Researcher: The surface our nanobody covers is a patch of helices and adjoining loops on a HigA2-like helix-turn-helix domain-containing protein, with a mix of hydrophobic and charged side chains.

The target is: MTTHQTKSSGNVFADLGIEDSANFKIRAELMMAIDQWVHSSRLKQKDAAEILGIKQSRVSDLVNGKIDKFTVDFLINLLALTEQKVELKIKAA

The starting nanobody is: EVQLVESGGGLVQTGDSLRLSCAASGSTISSRVMAWFRQAPGKQRELVARVLSSGNTDYADFAKVRFTISRDTAKQTVYLQMSSLRPEDTAVYYCAVIGDEYFYWGQGTQVTVSS

Predicted complex (target, then binder):
Amino acid sequence: MTTHQTKSSGNVFADLGIEDSANFKIRAELMMAIDQWVHSSRLKQKDAAEILGIKQSRVSDLVNGKIDKFTVDFLINLLALTEQKVELKIKAA
Amino acid sequence: EVQLVESGGGLVQTGDSLRLSCAASGSTISSRVMAWFRQAPGKQRELVARVLSSGNTDYADFAKVRFTISRDTAKQTVYLQMSSLRPEDTAVYYCAVIGDEYFYWGQGTQVTVSS
């Protein structure tokens, strides 16, 4: 349990030499947007699950930040069900 | 899984009505959320209407007055009745069934509304 590897990134993909954690960051932002929609709509997780068409356990995974259980593609499609649109900005390094 | 085939699109005039159909096979749609989306050229796919597992319906703001979604579980078919069509309704219309890990999509049907 050295702090070296945890300290260096906190992201297992970066620790494996995978370039950048952009995929992880994008998934986190998409999940946060859906989570905010659940809260702003004052929905119980059961009600959100019905609207989104997924199991309540999947809504729980989403609101608890289980990023590894979701893909960018699925999250973009779920976000469309909340009537939100995604805009991408790509910056030069 | 689920296979979806949309039909009923075409070229129509402003003010016309059009009924889209989405035939599902592979599994029953009676307990699934099904939705219509549309995508105009260069734009993101956007929700038009949905039928919840309860049978209740929900609409995007632009569709609430002019469009009606319905489901015929005996035929495994979902419909979108579109009225008072406008040029801005021009798009490819897609039917979707929502799963826990994936959305299932049809190939889409083109609706073109001329002024």

Numbering runs sequentially along each chain and follows no antibody scheme. How do the two meet?

Modeller: The structures are all computed, so every effect on binding is a prediction, with no measurement behind it. The binder's CDR3 loop reaches target G53, K55, R58 and a helical patch of F74, N77, L78 and L81. CDR1 and CDR2 sit around target E50 to G53, while the framework meets target A80, L81, K85 and V86.

Researcher: In CDR3, G99 grazes target G53, I54 and F74. D100 lies against target K55 and R58, hydrogen bonding to both and forming a salt bridge with the lysine. Does G99->I/D100->F improve predicted binding?

Modeller: No, it makes predicted binding far worse. The mutant has no reliable placement on the target, so there are no new contacts to read. Added bulk and lost polar bonds are both plausible causes.

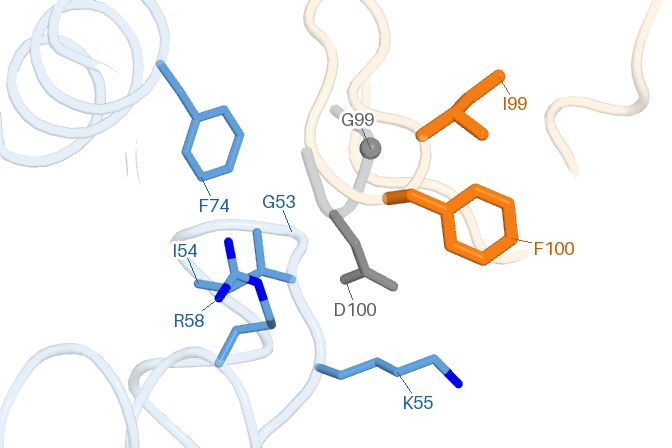
G99->I/D100->F near target K55, R58 and F74, with old side chains gray, new ones orange and target residues blue. Throughout, dashed lines are the polar contacts of just the one model drawn; only those that persist from model to model count as bonds in the text.

Researcher: Also in CDR3, I98 rests on target G53, and F103 on target F74, N77, L78 and L81. How does I98->L/F103->S fare against the parent sequence, our best design so far?

Modeller: It is predicted to fare far worse, and no dependable complex emerges. A small polar serine probably cannot cover that largely hydrophobic patch, though the leucine may share the blame.

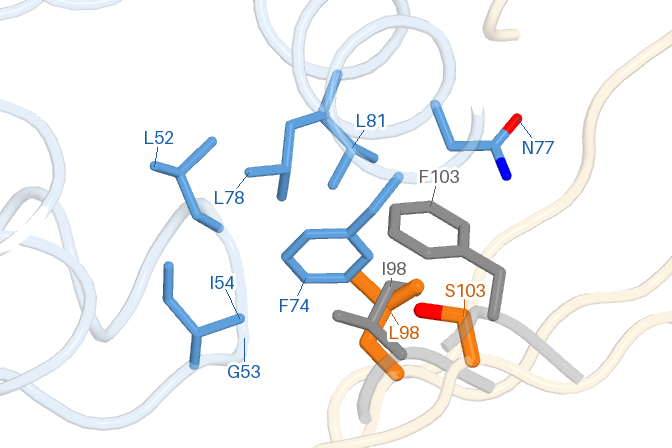
I98->L/F103->S overlaid on the parent pose, near target G53, F74, L78 and L81.

Researcher: R50 in CDR2 hydrogen bonds to the backbone of target I51 and L81, while binder D100 holds target K55 and R58. Does R50->Y/D100->F lose or gain affinity?

Modeller: It loses a great deal of predicted affinity, and its position is uncertain. Arginine can donate hydrogen bonds to two separate backbone sites, which tyrosine would struggle to copy, but the aspartate's bonds are removed at the same time.

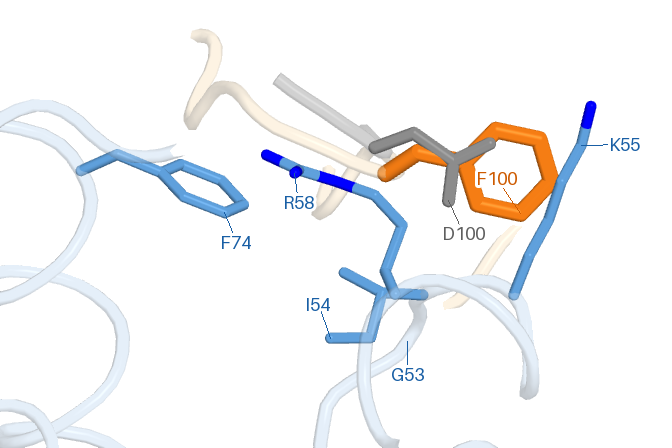
D100->F from R50->Y/D100->F, overlaid on the parent pose near target K55 and R58.

Researcher: Is binding impaired by F103->Y, which adds only a hydroxyl to the ring lying on target F74, N77, L78 and L81?

Modeller: Yes, predicted binding is severely impaired. No trustworthy pose remains. My inference is that the patch has little room for the hydroxyl, or offers no partner to repay the cost of burying it.

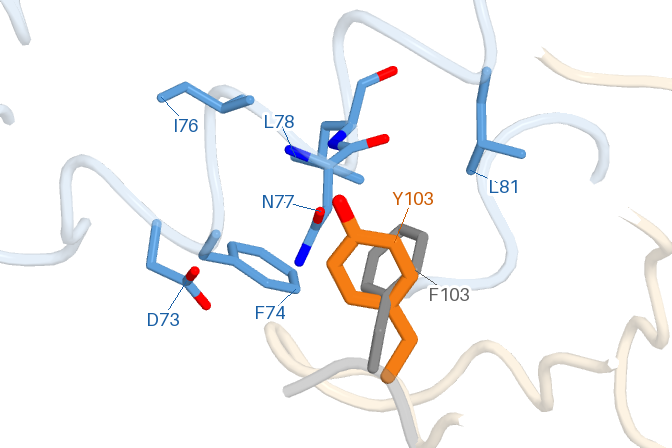
F103->Y overlaid on the parent pose, among target F74, N77, L78 and L81.

Researcher: S54 in CDR2 hydrogen bonds to target E50, and binder D100 bonds to target K55 and R58. Is S54->P/D100->N harmful or helpful to the complex?

Modeller: Very harmful, by the prediction, and the binding arrangement is unresolved. Proline removes a hydroxyl and constrains the backbone, while asparagine keeps aspartate's size without its charge. Either could matter.

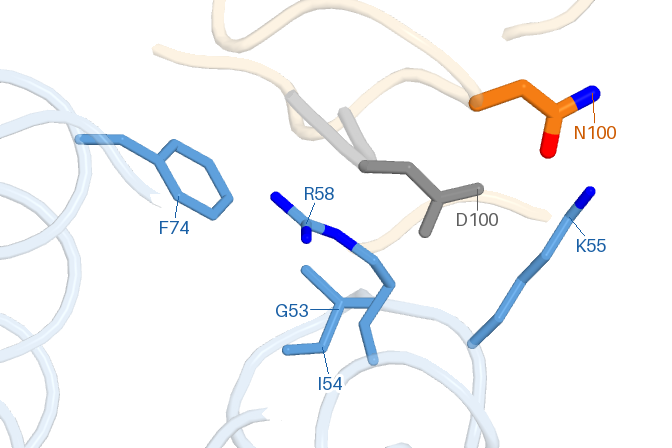
D100->N from S54->P/D100->N, overlaid on the parent pose near target K55 and R58.

Researcher: D100->T/F103->Y alters both the CDR3 link to target K55 and R58 and the ring on the patch around target F74. Does it improve binding?

Modeller: No, modelled binding is much worse, with no convincing placement. The tyrosine does comparable damage alone, so this says little about threonine.

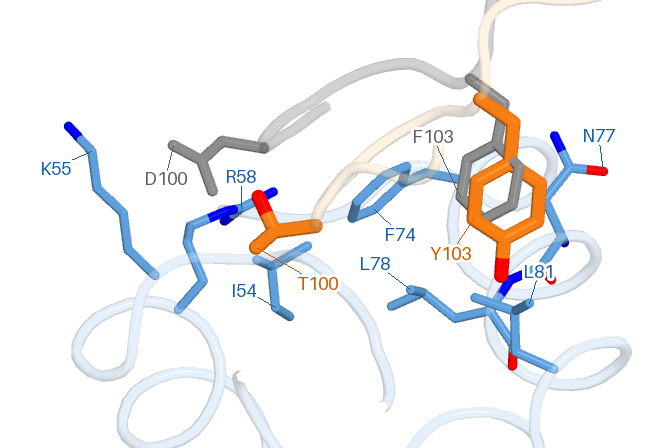
D100->T/F103->Y overlaid on the parent pose, near target K55, R58, F74 and L81.

Researcher: How does F103->V compare with the parent sequence? It puts a small hydrophobic group where the ring spans target F74, N77, L78 and L81.

Modeller: It fares worse in the prediction. Valine reaches only target L81. Contacts shift elsewhere too: binder V33 moves from target G53 to E50, and CDR2 loses hydrogen bonds to target E50 and I51. The patch seems to need phenylalanine's reach as well as its nonpolar character.

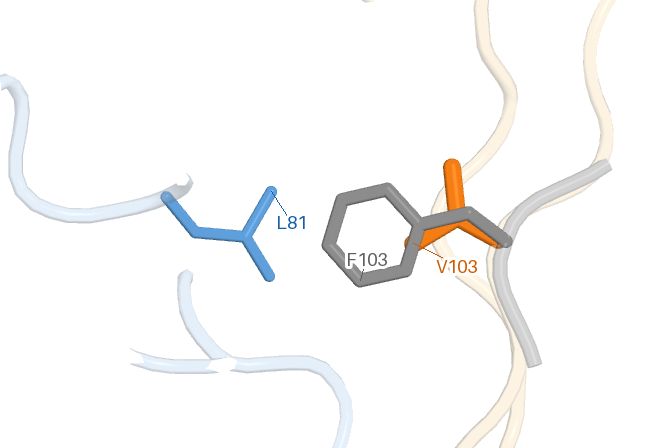
F103->V beside target L81, with the old binder overlaid on the new pose.

Researcher: L52 in CDR2 leans on target E50. Does L52->F gain or lose affinity?

Modeller: It loses predicted affinity. The ring settles on target I51 instead, and binder S54 loses its hydrogen bond to target E50. The new contact may not make up for the looser hold on that glutamate.

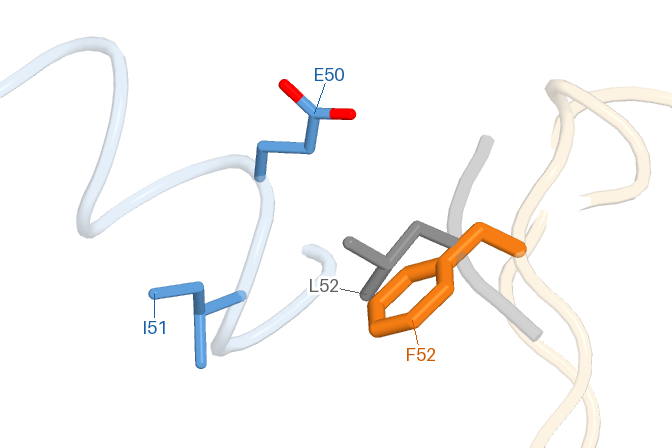
L52->F beside target E50 and I51.

Researcher: Y102 in CDR3 only brushes target F74. Is binding impaired by Y102->Q?

Modeller: Not at all; predicted binding is enhanced, and this mutant becomes the parent sequence. Glutamine makes similarly faint contact with target F74, so the contacts don't explain the gain.

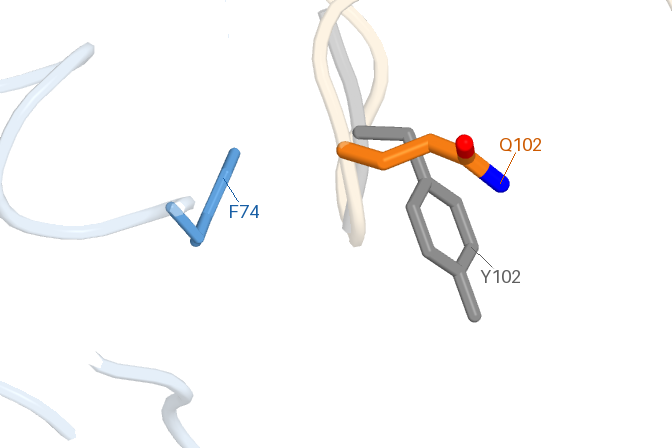
Y102->Q beside target F74.

Researcher: V33 in CDR1 sits against target G53, and binder S54 hydrogen bonds to target E50. Is V33->Q/S54->R harmful or helpful?

Modeller: Helpful, as modelled, and both swaps are carried forward. Q33 keeps the contact with target G53 and adds a hydrogen bond to the backbone of target I51. R54 forms a salt bridge with target E50, though near the like charge of target K46. Elsewhere, binder E101 gains a salt bridge to target R58, while binder L52 eases off target E50. The added polar bonds probably help, but neither swap can be credited alone.

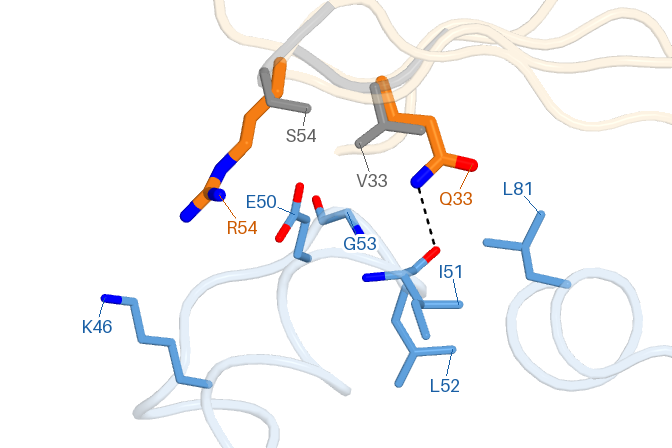
V33->Q/S54->R near target K46, E50, I51 and G53.

Researcher: E101 in CDR3 now pairs with target R58. Does E101->S improve binding?

Modeller: No, it makes predicted binding far worse. Serine only skims target R58 and F74, and binder L47 loses contact with target L81. New hydrogen bonds from CDR2 to target E50 don't compensate, which suggests that the acid facing target R58 is valuable.

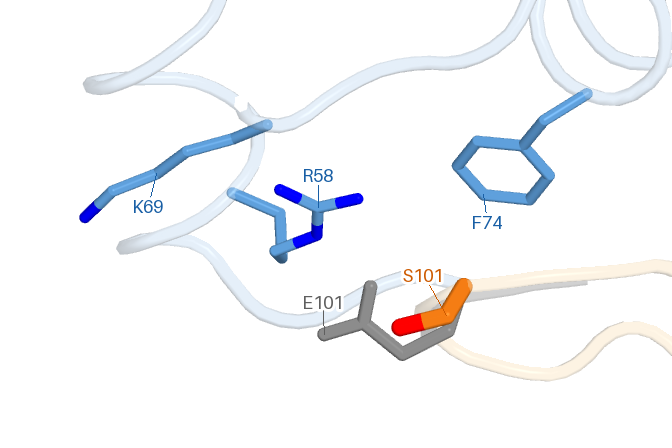
E101->S near target R58, K69 and F74.

Researcher: In CDR2, L52 now hardly reaches target E50 and I51, and S53 has no lasting contact. How does L52->Y/S53->A fare?

Modeller: It is predicted to fare better, and both swaps join the parent sequence. Y52 lies against target E50 and I51, while A53 still has no steady partner. Broader packing is a plausible reason, but the tyrosine isn't tested alone. Phenylalanine here was unfavorable in the starting sequence, so the hydroxyl or the changed neighbours may matter.

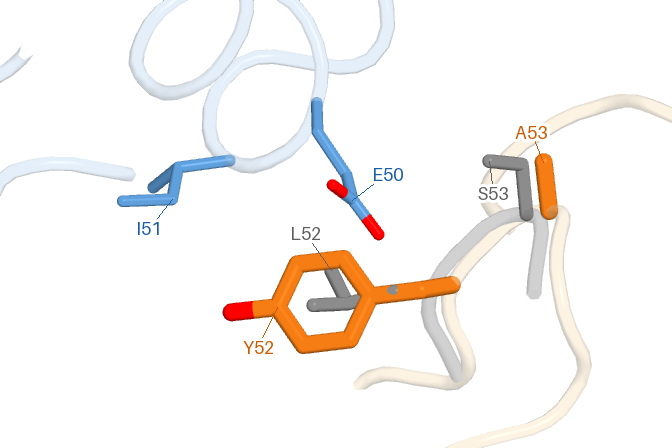
L52->Y/S53->A beside target E50 and I51.

Researcher: Binder R54 pairs with target E50 and sits near target K46. Does R54->T lose or gain affinity?

Modeller: Neither; predicted affinity is about the same, and the parent sequence keeps R54. Threonine scarcely meets target E50, and binder D100 also loses its salt bridge to target K55. Relief from repulsion by target K46 may offset the losses, or these two bridges may contribute little.

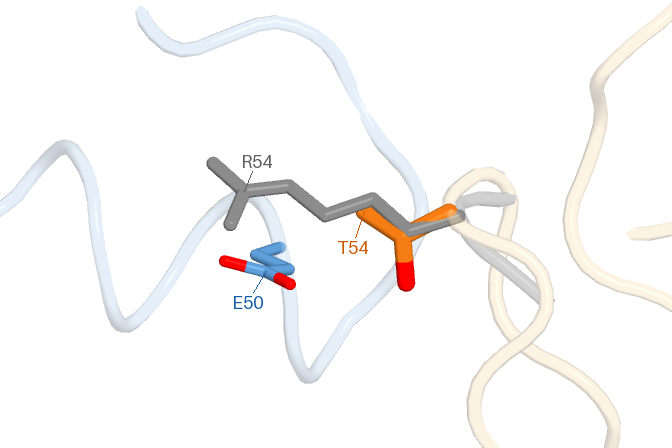
R54->T beside target E50.

Researcher: Binder I98 rests on target G53, and binder E101 pairs with target R58. Is binding impaired by I98->L/E101->T?

Modeller: Yes, heavily, in the prediction. L98 keeps target G53 and adds target L81, but T101 only grazes target R58 and F74. The lost salt bridge is the likelier cause, given E101->S, although leucine isn't cleared.

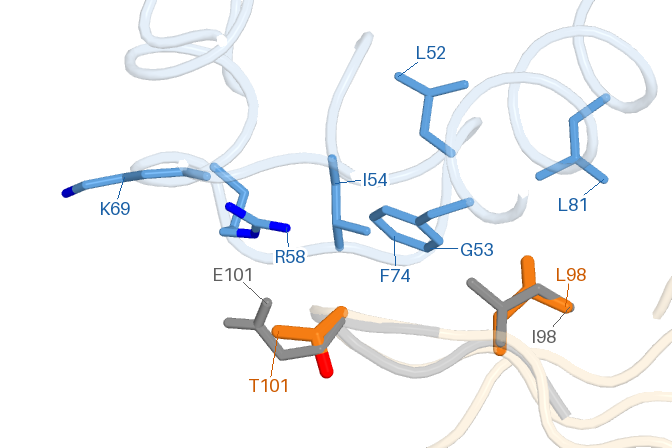
I98->L/E101->T near target G53, R58, F74 and L81.

Researcher: Binder D100 pairs with target K55, hydrogen bonds to that residue's backbone, and uses its own backbone to bond with target R58. Is D100->Q harmful or helpful?

Modeller: It is predicted to be very harmful, leaving no credible pose. Glutamine is longer and uncharged. Since R54->T sheds the salt bridge to target K55 at no net cost, aspartate's short reach and backbone bonding may matter more than that charge pair.

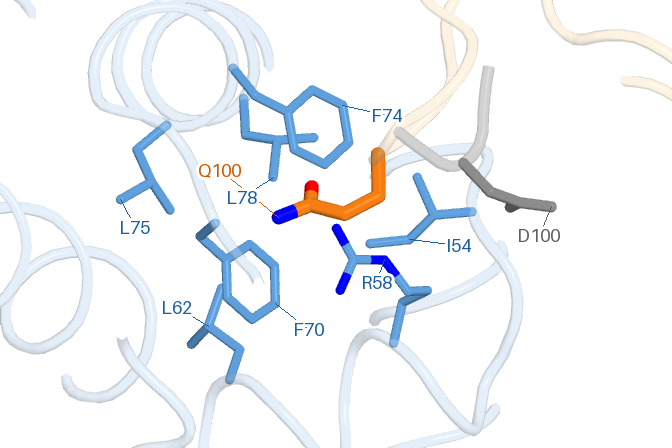
D100->Q overlaid on the parent pose, near target I54, R58 and F74.

Researcher: E101->Y/Q102->A replaces the acid paired with target R58 and the glutamine brushing target F74. Does it improve binding?

Modeller: No, computed binding is worse. Y101 lies against target R58 without a salt bridge, and A102 has only slight contact with target F74. The drop is smaller than in the mutants with S101 or T101, perhaps because a ring against arginine recovers some attraction, though the alanine complicates the comparison.

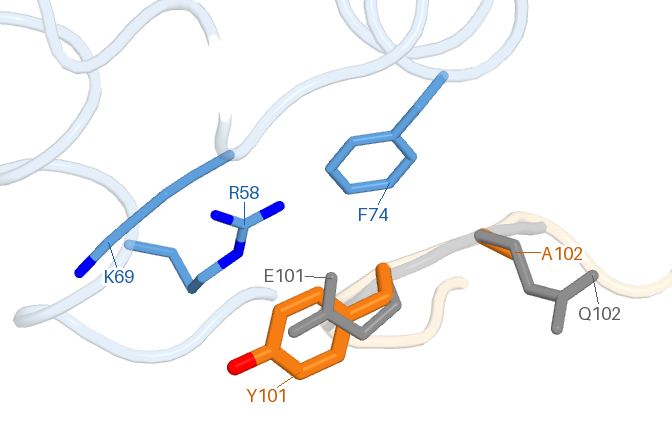
E101->Y/Q102->A near target R58, K69 and F74.

Researcher: Binder G99 lightly touches target I54 and F74. How does G99->F compare with the parent sequence?

Modeller: It fares far worse as modelled. The ring finds no steady target contact, and among several shifts, binder D100 loses its hydrogen bond to the backbone of target K55. Glycine probably permits a loop shape that bulky residues disturb.

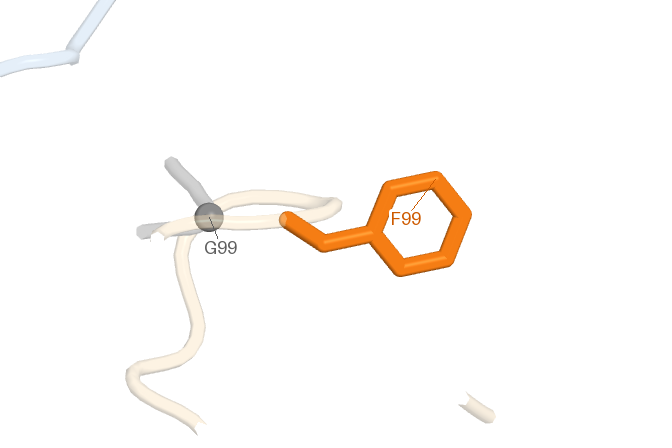
G99->F, with no target residue close enough to be drawn.

Researcher: Binder I98 covers target G53, and binder Q102 just reaches target F74. Does I98->F/Q102->F gain or lose affinity?

Modeller: Expected affinity falls sharply, and the mutant cannot be placed with confidence. Two added rings may crowd CDR3. The starting design accommodates tyrosine at 102, which casts more suspicion on 98 without settling the matter.

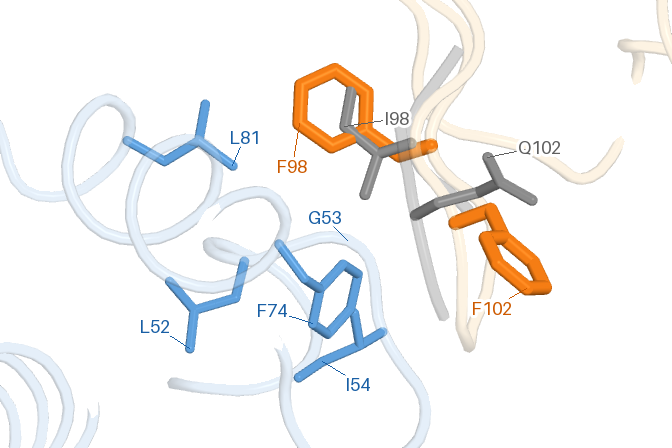
I98->F/Q102->F near target G53, F74 and L81.

Researcher: Binder R50 bonds to the backbone of target I51 and L81, and binder R54 pairs with target E50. Is binding impaired by R50->I/R54->N?

Modeller: Yes, predicted binding is greatly impaired, with no well-defined complex. Isoleucine's side chain cannot form hydrogen bonds. Because position 54 tolerates threonine, I suspect the loss of R50, although that swap is never isolated.

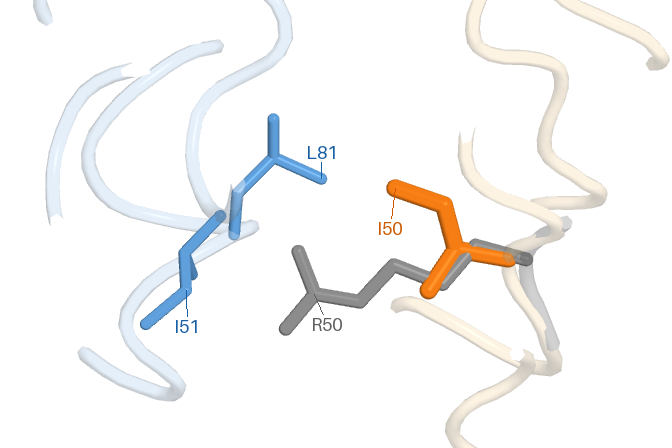
R50->I from R50->I/R54->N, overlaid on the parent pose near target I51 and L81.

Researcher: Which design comes out best overall?

Modeller: The one carrying V33->Q/L52->Y/S53->A/S54->R/Y102->Q. It is predicted to bind far better than the start, and its interface is modelled with confidence.

Its sequence is: EVQLVESGGGLVQTGDSLRLSCAASGSTISSRQMAWFRQAPGKQRELVARVYARGNTDYADFAKVRFTISRDTAKQTVYLQMSSLRPEDTAVYYCAVIGDEQFYWGQGTQVTVSS

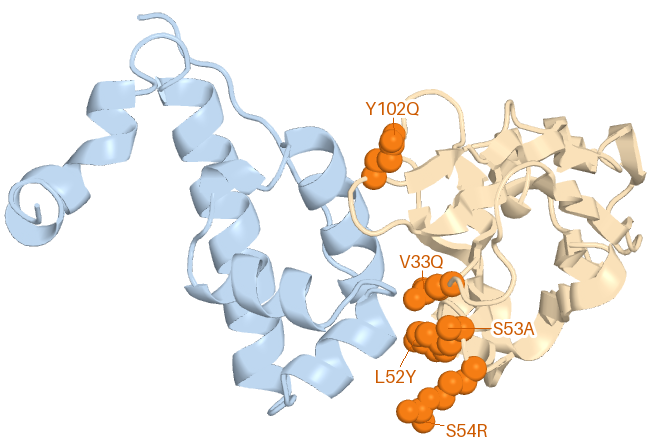
The whole final complex, with the target pale blue, the binder pale orange and side chains that differ from the start as orange spheres.

Researcher: So what does this target want from a binder?

Modeller: In CDR3, the predictions favor phenylalanine at 103 on the patch of target F74, N77, L78 and L81, a short aspartate at 100 against the backbone of target K55, and glutamate at 101 facing target R58. Glycine at 99 appears to support that arrangement. Single swaps back all four choices. They also favor keeping binder I98 on target G53 and binder R50 between the backbones of target I51 and L81, though that evidence comes from paired swaps.

The room for predicted gains lies around this core: glutamine at binder 102 and, each alongside another swap, a hydrogen-bonding glutamine at 33 and a tyrosine at 52 near target I51. Binder position 54 accepts arginine or threonine about equally. The predictions argue against adding bulk at 99, removing either acid at 100 or 101, and shrinking the ring at 103 or giving it a hydroxyl.